The target is a two-component response regulator from Methanoregulaceae.

Target sequence: MTKSILIVEDDPVISQLIAWRLKKLGYGVVGTAQTAEEAISRIRSGAPDLVLLDIVLEEGVDGTALGSQIRKEYHIPFIYLTAHSDDETLSRAIETGPSGFLLKPFKDEELKVAIEVALKQVPGV

Starting nanobody, numbered sequentially along its chain: QVQLVESGGGLVQAGGSLRLSCAASGSNGSIYYMGWYRQAPGKQRELVAAILDDGDLHYGDFVKGRFTISRGNAKNTVYLQMNSLSVEDTAVYYCAAVLFGRRLGDRVYWGQGTQVTVSS

In silico complex, binder last:
Amino acid sequence: MTKSILIVEDDPVISQLIAWRLKKLGYGVVGTAQTAEEAISRIRSGAPDLVLLDIVLEEGVDGTALGSQIRKEYHIPFIYLTAHSDDETLSRAIETGPSGFLLKPFKDEELKVAIEVALKQVPGV
Amino acid sequence: QVQLVESGGGLVQAGGSLRLSCAASGSNGSIYYMGWYRQAPGKQRELVAAILDDGDLHYGDFVKGRFTISRGNAKNTVYLQMNSLSVEDTAVYYCAAVLFGRRLGDRVYWGQGTQVTVSS
Repeated sequence: MTKSILIVEDDPVISQLIAWRLKKLGYGVVGTAQTAEEAISRIRSGAPDLVLLDIVLEEGVDGTALGSQIRKEYHIPFIYLTAHSDDETLSRAIETGPSGFLLKPFKDEELKVAIEVALKQVPGV
Repeated sequence: QVQLVESGGGLVQAGGSLRLSCAASGSNGSIYYMGWYRQAPGKQRELVAAILDDGDLHYGDFVKGRFTISRGNAKNTVYLQMNSLSVEDTAVYYCAAVLFGRRLGDRVYWGQGTQVTVSS
């Protein structure tokens, strides 16, 4: 069964790039979301198996609040996408209980491994 | 500091062809992605064509085989061959590049755009 992934990334060029890579790797894409509000809407409607979540969203909005909500309310594994964040942001991200971190730039192999590892974990148990 | 310079735009009659080029300079990292986007007056910017570092190609649905993206010998240059142009192709065409570097994360760099005008 094809696993479906939601991409939360505020830059439409980057989100499309990630979507192309996921499809090439054999994953389904529920969609993309540029804001936390849109992400929650897509989680409710699309029930993704995993979320890829940029730590920093539009205009510096902290994606870790969304990560905490996903953990607490939806129990879907999520992986943070990070380029280079300050220590405070990384600390907050770790505390939200992600299933992994993926450092940009990343290769297809790194993306696939991160996703497969996250999908084998049972969130909230 | 990365700079993107587009060239090749201009005025062309419907049914004609144009070739756009985009050269990236000042890159401190590998260019992962180069692509062309366009924006017509009153419309949102949309994907025309993209080429990834592994050679993977993507085209906007409206292209329908009329345009071809290719990479130059010096891999920091891309071309867009545009054939069978119609008035609906009139837009400013922007080059975009995504590169990955150790210091900065994912950043999209944009050229200033080149006007393509197709007359009937």

Nothing here has been measured: all structures and outcomes are computed predictions.

## Variant 1: L52Y

The starting design is the first template, the best design so far. Its CDR2 residue L52 rests against target L17 and W20. What does L52Y do to binding?

It is predicted to impair binding, so L52 stays. Y52 touches target L17 and R21 and hydrogen-bonds to the L17 backbone, but neither it nor binder A50 now packs against W20. New polar contacts nearby apparently fail to make up for that loss.

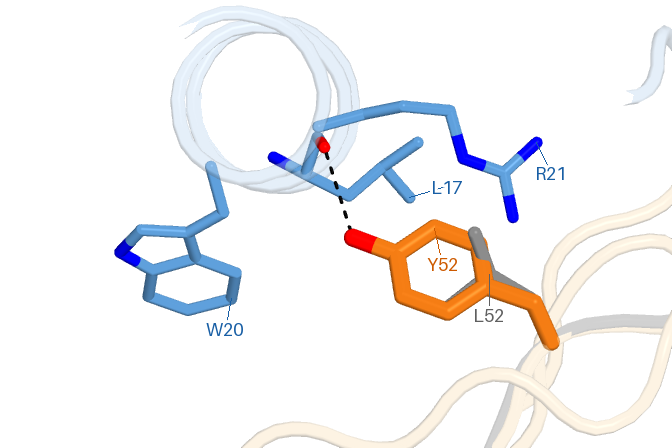
L52Y near target L17, W20 and R21, with the old binder laid onto the new pose, the old side chain gray, the new one orange and target residues blue. These views use one predicted model apiece and draw its polar contacts as dashes; some don't hold up in repeat predictions, and the text doesn't count them.

## Variant 2: Y32R/H58D/V108N

Binder Y32 in CDR1 touches target L17 and hydrogen-bonds to R21. H58 in CDR2 meets target W20, and V108 in CDR3 meets target V13 and I14. How should Y32R/H58D/V108N rank against the template?

Far below it in predicted binding, and the edits are dropped. The model cannot place this binder reliably, so there are no contacts to explain the result or single out an edit.

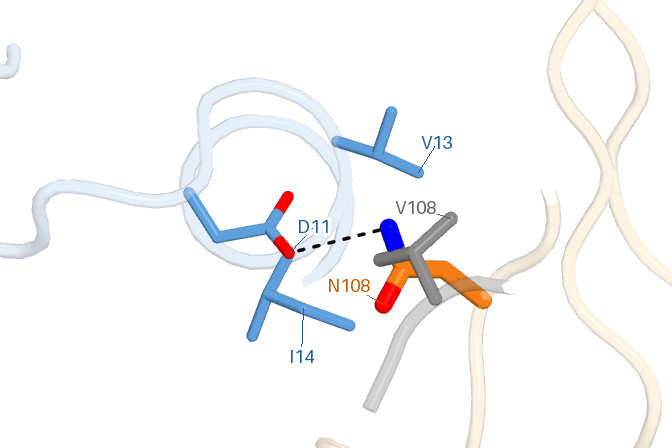
V108N beside target D11, V13 and I14.

## Variant 3: V108T

Binder V108 lies against V13 and I14 on a target helix. Does V108T weaken or strengthen the association?

It strengthens the modelled association, and this variant becomes the template. T108 gives up I14, keeps V13, and hydrogen-bonds to target D11 through both side chain and backbone. Threonine is shaped like valine but carries a hydroxyl, which probably suits this boundary between a hydrophobic helix face and an acidic loop residue.

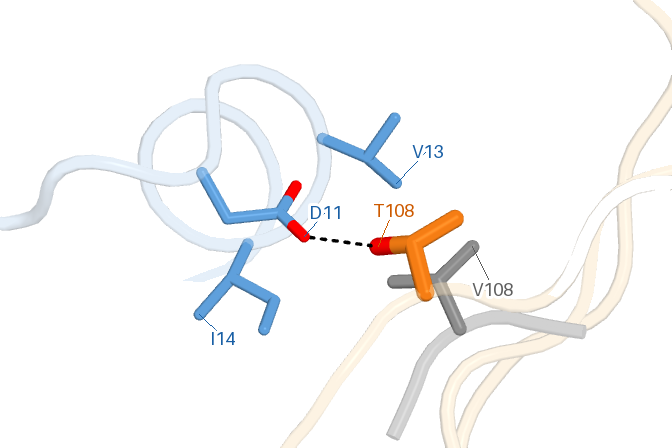
V108T beside target D11, V13 and I14.

## Variant 4: T108R

Binder T108 hydrogen-bonds to target D11 and touches V13. How does T108R affect binding?

Predicted binding suffers, and T108 is kept. R108 touches both target residues and forms a salt bridge with D11, but threonine's hydrogen bonds are gone. The charge pair may not repay the cost of holding a long, flexible side chain in place.

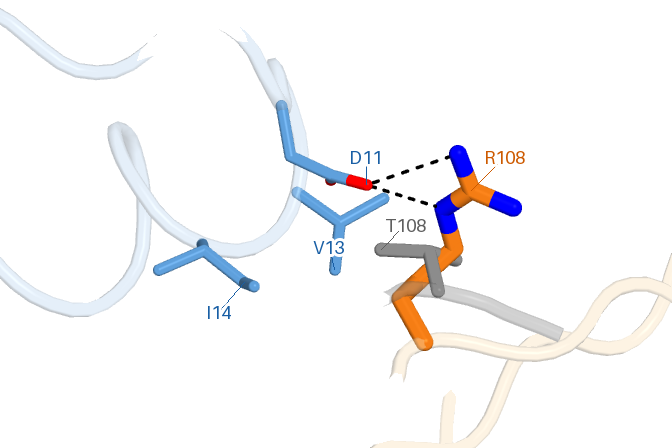
T108R with target D11, V13 and I14.

## Variant 5: Y32L/V98I/L99I

In the current template, Y32 touches target L17, R21 and P105, with hydrogen bonds to R21 and the backbone of target F106. In CDR3, V98 meets target I14, while L99 has no lasting target contact. Where does Y32L/V98I/L99I rank?

Above the template in predicted binding, so all three edits carry forward. I98 reaches across target V13, I14 and L17. L32 only grazes L17 and P105, I99 finds no steady partner, and binder T108 loses its backbone hydrogen bond to D11. Fuller hydrophobic packing by I98 could outweigh the lost bonds, but no variant isolates its contribution.

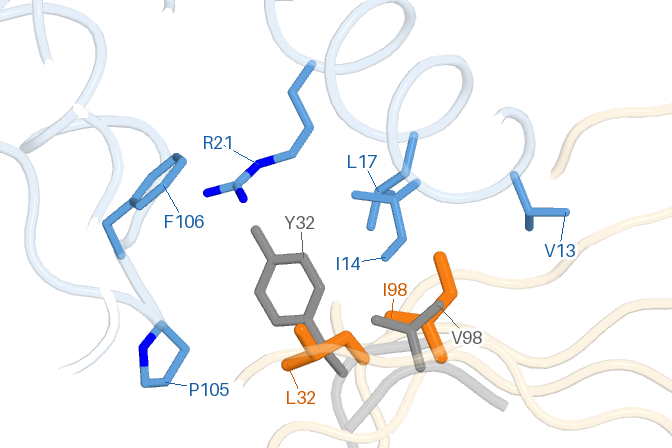
Y32L and V98I among target V13, I14, L17, R21, P105 and F106.

## Variant 6: Y33L

Binder Y33 in CDR1 lies along target V13, L17 and W20. Does Y33L loosen or tighten the association?

It is predicted to tighten it, and L33 joins the template. Leucine keeps L17 and W20 while letting go of V13. The contacts alone do not explain the gain, though a smaller aliphatic side chain may fit more easily against the helix.

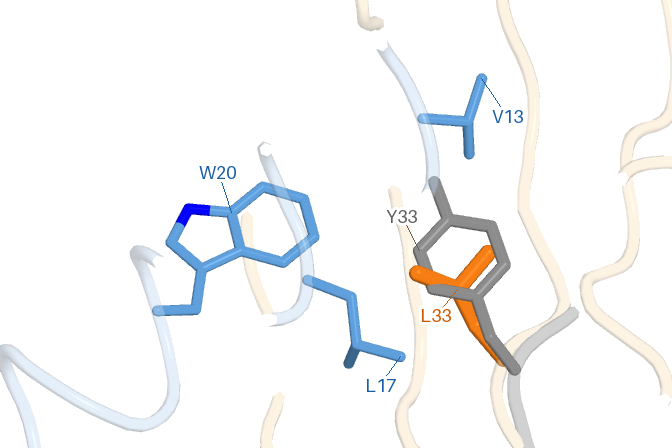
Y33L alongside target V13, L17 and W20.

## Variant 7: L33Y/L52E/D106S

Binder L33 and L52 both touch target L17 and W20. D106 in CDR3 rests against target I14 and forms a salt bridge with target K104, close to the like-charged target D54. What does L33Y/L52E/D106S do to binding?

It impairs computed binding, and the template stands. Y33 regains V13, E52 keeps only L17, and S106 just brushes I14 and K104. L33Y reverses a favorable edit, while putting a charge against a hydrophobic surface and removing the salt bridge may add to the cost.

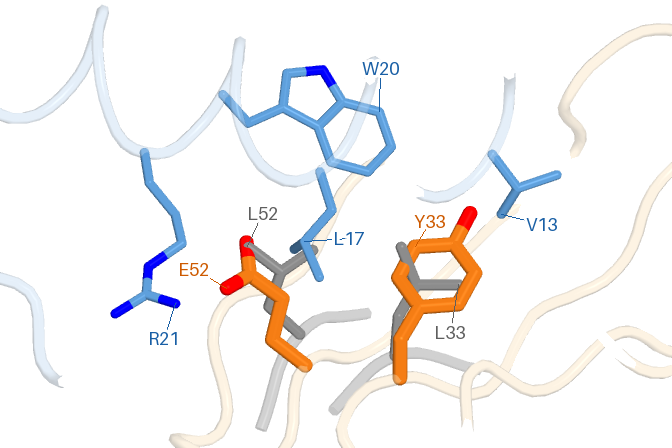
L33Y and L52E near target V13, L17, W20 and R21.

## Variant 8: G101T

Binder G101 in CDR3 has no persistent contact with the target. How should G101T rank?

About level with the template in predicted binding, so G101 remains. T101 makes no lasting contact either, which suggests that the loop tolerates this side chain without gaining from it.

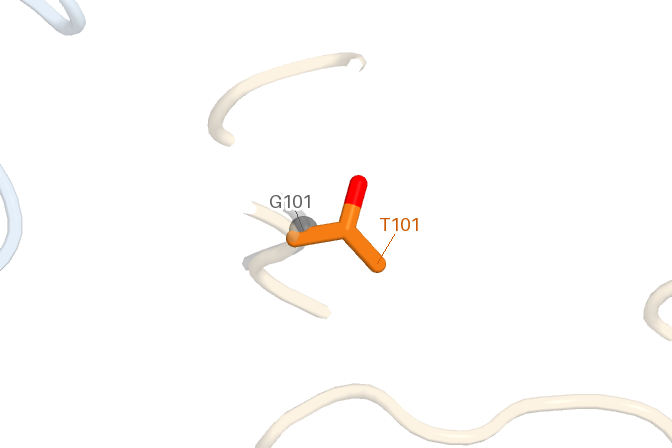
G101T, with no target residue close enough to draw.

## Variant 9: D54E/L104H/T108N

Binder D54 in CDR2 forms a salt bridge with target K24 and sits near the like-charged target D108. Binder L104 in CDR3 has no steady partner, and binder T108 engages target D11 and V13. Does D54E/L104H/T108N weaken or strengthen the association?

It weakens the predicted association, and none of the edits is kept. E54 loses the salt bridge while staying near target D108. H104 makes no stable contact, and N108 still hydrogen-bonds to D11 and touches V13. Losing an attraction while keeping a repulsion is a plausible cause, though the edits cannot be separated.

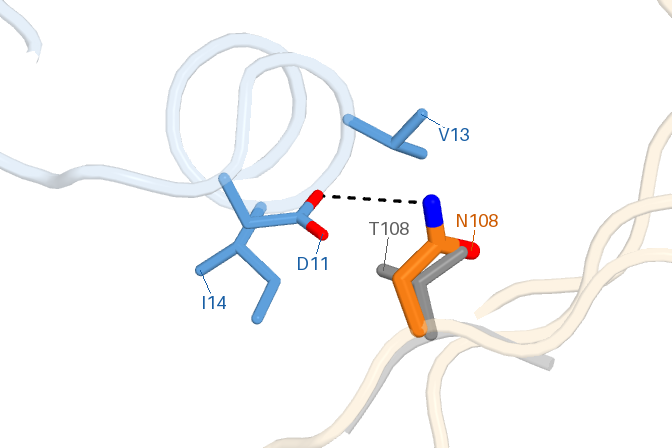
T108N next to target D11, V13 and I14.

## Variant 10: F100W

Binder F100 in CDR3 leans on K104 and P105 in a target loop. What effect does F100W have on binding?

It is expected to reduce binding, so F100 stays. W100 touches the same residues, leaving the contacts with no explanation to offer. The larger ring system may simply match this loop less well.

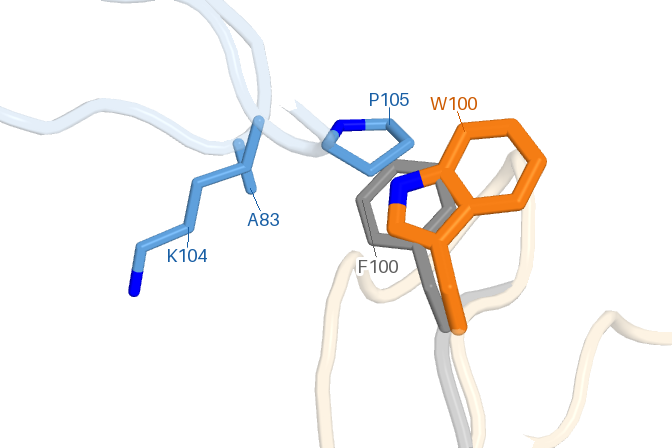
F100W by target A83, K104 and P105.

## Variant 11: F100Q

Binder F100 presents a flat, nonpolar ring to target K104 and P105. Where does F100Q stand against the template?

Below it in modelled binding, and the edit is set aside. Q100 keeps only P105, and binder D106 loses both its packing against target I14 and K104 and its salt bridge. The phenyl ring may therefore help hold this part of CDR3 against the target lysine.

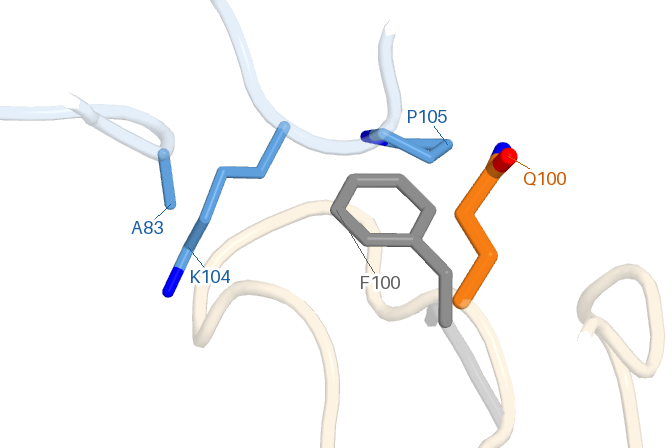
F100Q by target A83, K104 and P105.

## Variant 12: D56S

In the template, D56 of CDR2 forms a salt bridge with target K24. Does D56S weaken or strengthen the association?

It is predicted to do neither to any clear degree, and D56 remains. S56 has no steady target contact. The bridge appears dispensable, perhaps because binder D54 also pairs with K24.

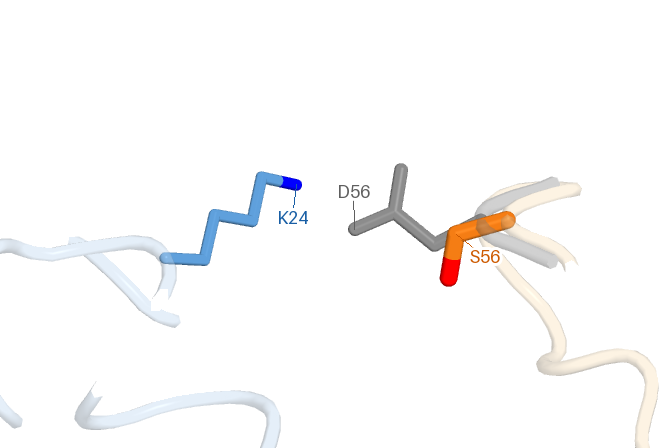
D56S near target K24.

## Variant 13: R102D

Binder R102 in CDR3 makes no lasting contact with the target. What does the charge reversal R102D do to binding?

It lowers predicted binding, so R102 is retained. D102 also lacks a steady partner, and binder T108 even regains its backbone hydrogen bond to target D11. The contacts do not account for the result; longer-range electrostatics or a change in loop shape might.

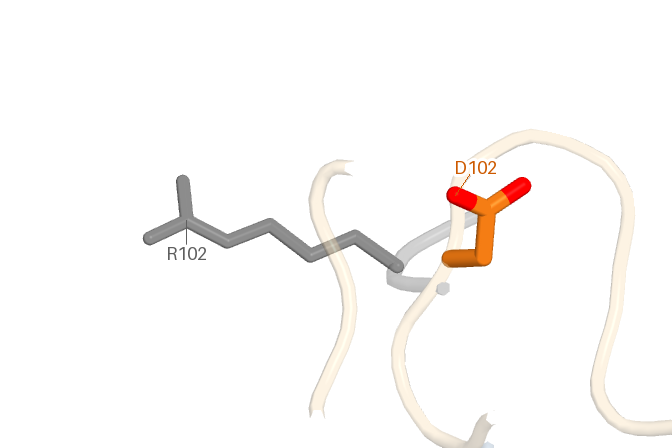
R102D, with no target residue near enough to show.

## Variant 14: L32V/H58F/D106E

Binder L32 grazes target L17, and binder H58 lies against target W20. Binder D106 touches target I14 and pairs with target K104. How should L32V/H58F/D106E rank?

Far below the template in computed binding, and all three edits are dropped. V32 still grazes L17 and F58 still meets W20, but E106 only skims I14 and K104, without the salt bridge. Glutamate's extra length may misplace the charge, although the other edits could share the blame.

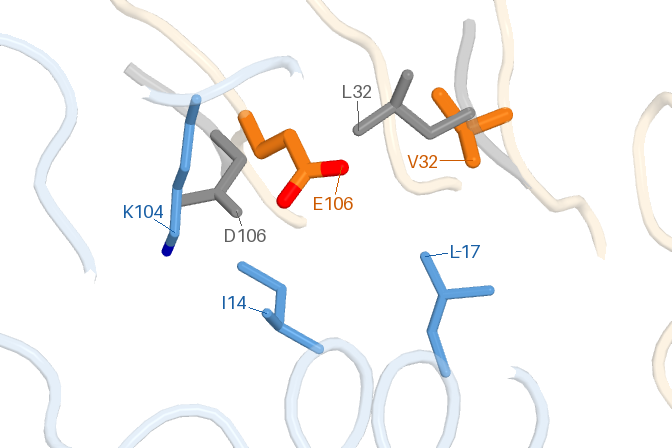
D106E and L32V with target I14, L17 and K104.

## Variant 15: T108R

The template has gained edits in CDR1 and CDR3 since variant 4, and its T108 still hydrogen-bonds to target D11 and touches V13. In this setting, does T108R weaken or strengthen the association?

It again weakens the predicted association, so T108 stays. R108 forms a salt bridge with D11 and touches V13 and I14. Binder L32 settles against target L17, while binder D106 loses I14. The repeated result suggests that this site suits a compact side chain, even when a long one reaches more neighbors.

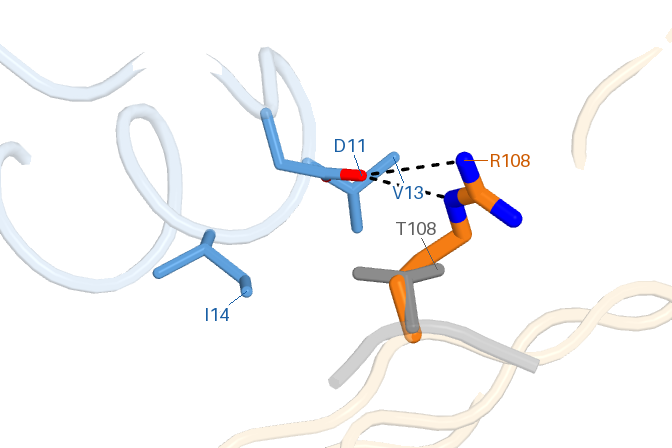
T108R with target D11, V13 and I14.

## Variant 16: L52I

Binder L52 sits against target L17 and W20. How does L52I change binding?

Predicted binding is essentially unchanged, and the template keeps L52. I52 touches the same residues. Given the earlier tyrosine result, a medium-sized aliphatic side chain seems to matter more here than where it branches.

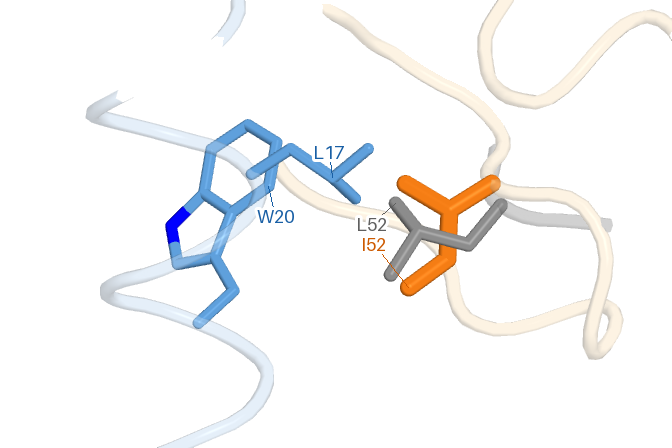
L52I beside target L17 and W20.

## Variant 17: D56Q/H58F/F100G

On the binder, D56 pairs with target K24, H58 touches target W20, and F100 covers target K104 and P105. Where does D56Q/H58F/F100G rank?

Far below the template in predicted binding, so nothing carries forward. Q56 touches K24 without a salt bridge, F58 keeps W20, and binder L32 gains packing against target L17. G100 scarcely reaches P105, and binder D106 loses its bridge to target K104.

Removing the ring is a likely cause, in line with F100Q. However, H58F also appears in the large drop of variant 14 and is never tested alone.

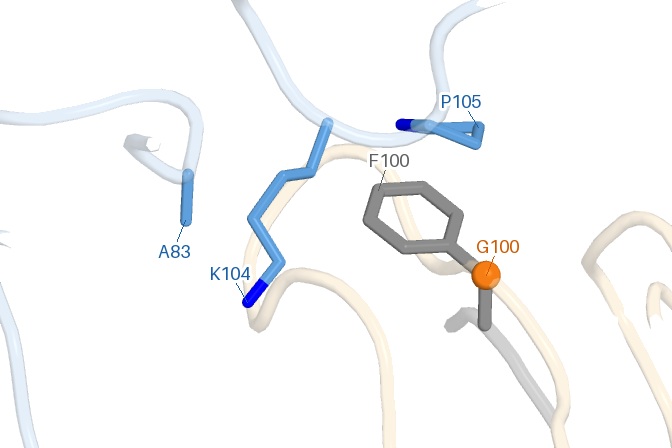
F100G by target A83, K104 and P105.

## The resulting design

The best design is variant 6, which carries Y32L/Y33L/V98I/L99I/V108T. It ranks far above the start in predicted binding, and its interface is modelled with confidence.

Final sequence: QVQLVESGGGLVQAGGSLRLSCAASGSNGSILLMGWYRQAPGKQRELVAAILDDGDLHYGDFVKGRFTISRGNAKNTVYLQMNSLSVEDTAVYYCAAIIFGRRLGDRTYWGQGTQVTVSS

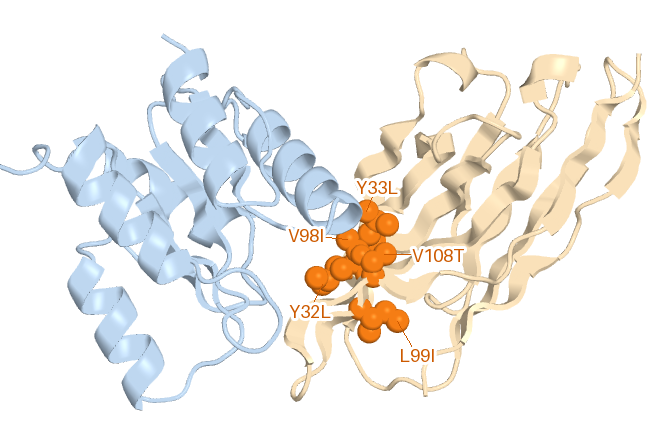
The whole final complex, with the target pale blue, the binder pale orange and side chains that differ from the start as orange spheres.

## What this target wants from a binder

The predictions favor medium-sized aliphatic side chains against the target's helical face of V13, I14, L17 and W20. On the binder, that means leucine at 33, leucine or isoleucine at 52, and probably isoleucine at 98, whose benefit is seen only together with L32 and I99. Binder Y37 and W110 also cover target V13, while binder L47, A50 and H58 surround target W20. None of these five is varied alone.

At the edges of that face, the predictions favor short polar side chains. Binder T108 offers a hydrogen bond to target D11 while still touching V13. Binder D106 pairs with target K104, and binder D54 with target K24, though the evidence for both aspartates comes from combined edits. Binder D56 can become serine at little predicted cost. Against the target loop at K104 and P105, phenylalanine is the best residue tried at binder position 100.

The predictions argue against tyrosine at binder positions 33 and 52, arginine at 108, tryptophan or glutamine at 100, and aspartate at 102. Less directly, they discourage glycine at 100 and lengthening binder D54 or D106 to glutamate. Overall, they favor a side chain that fits its site over one that merely adds contacts.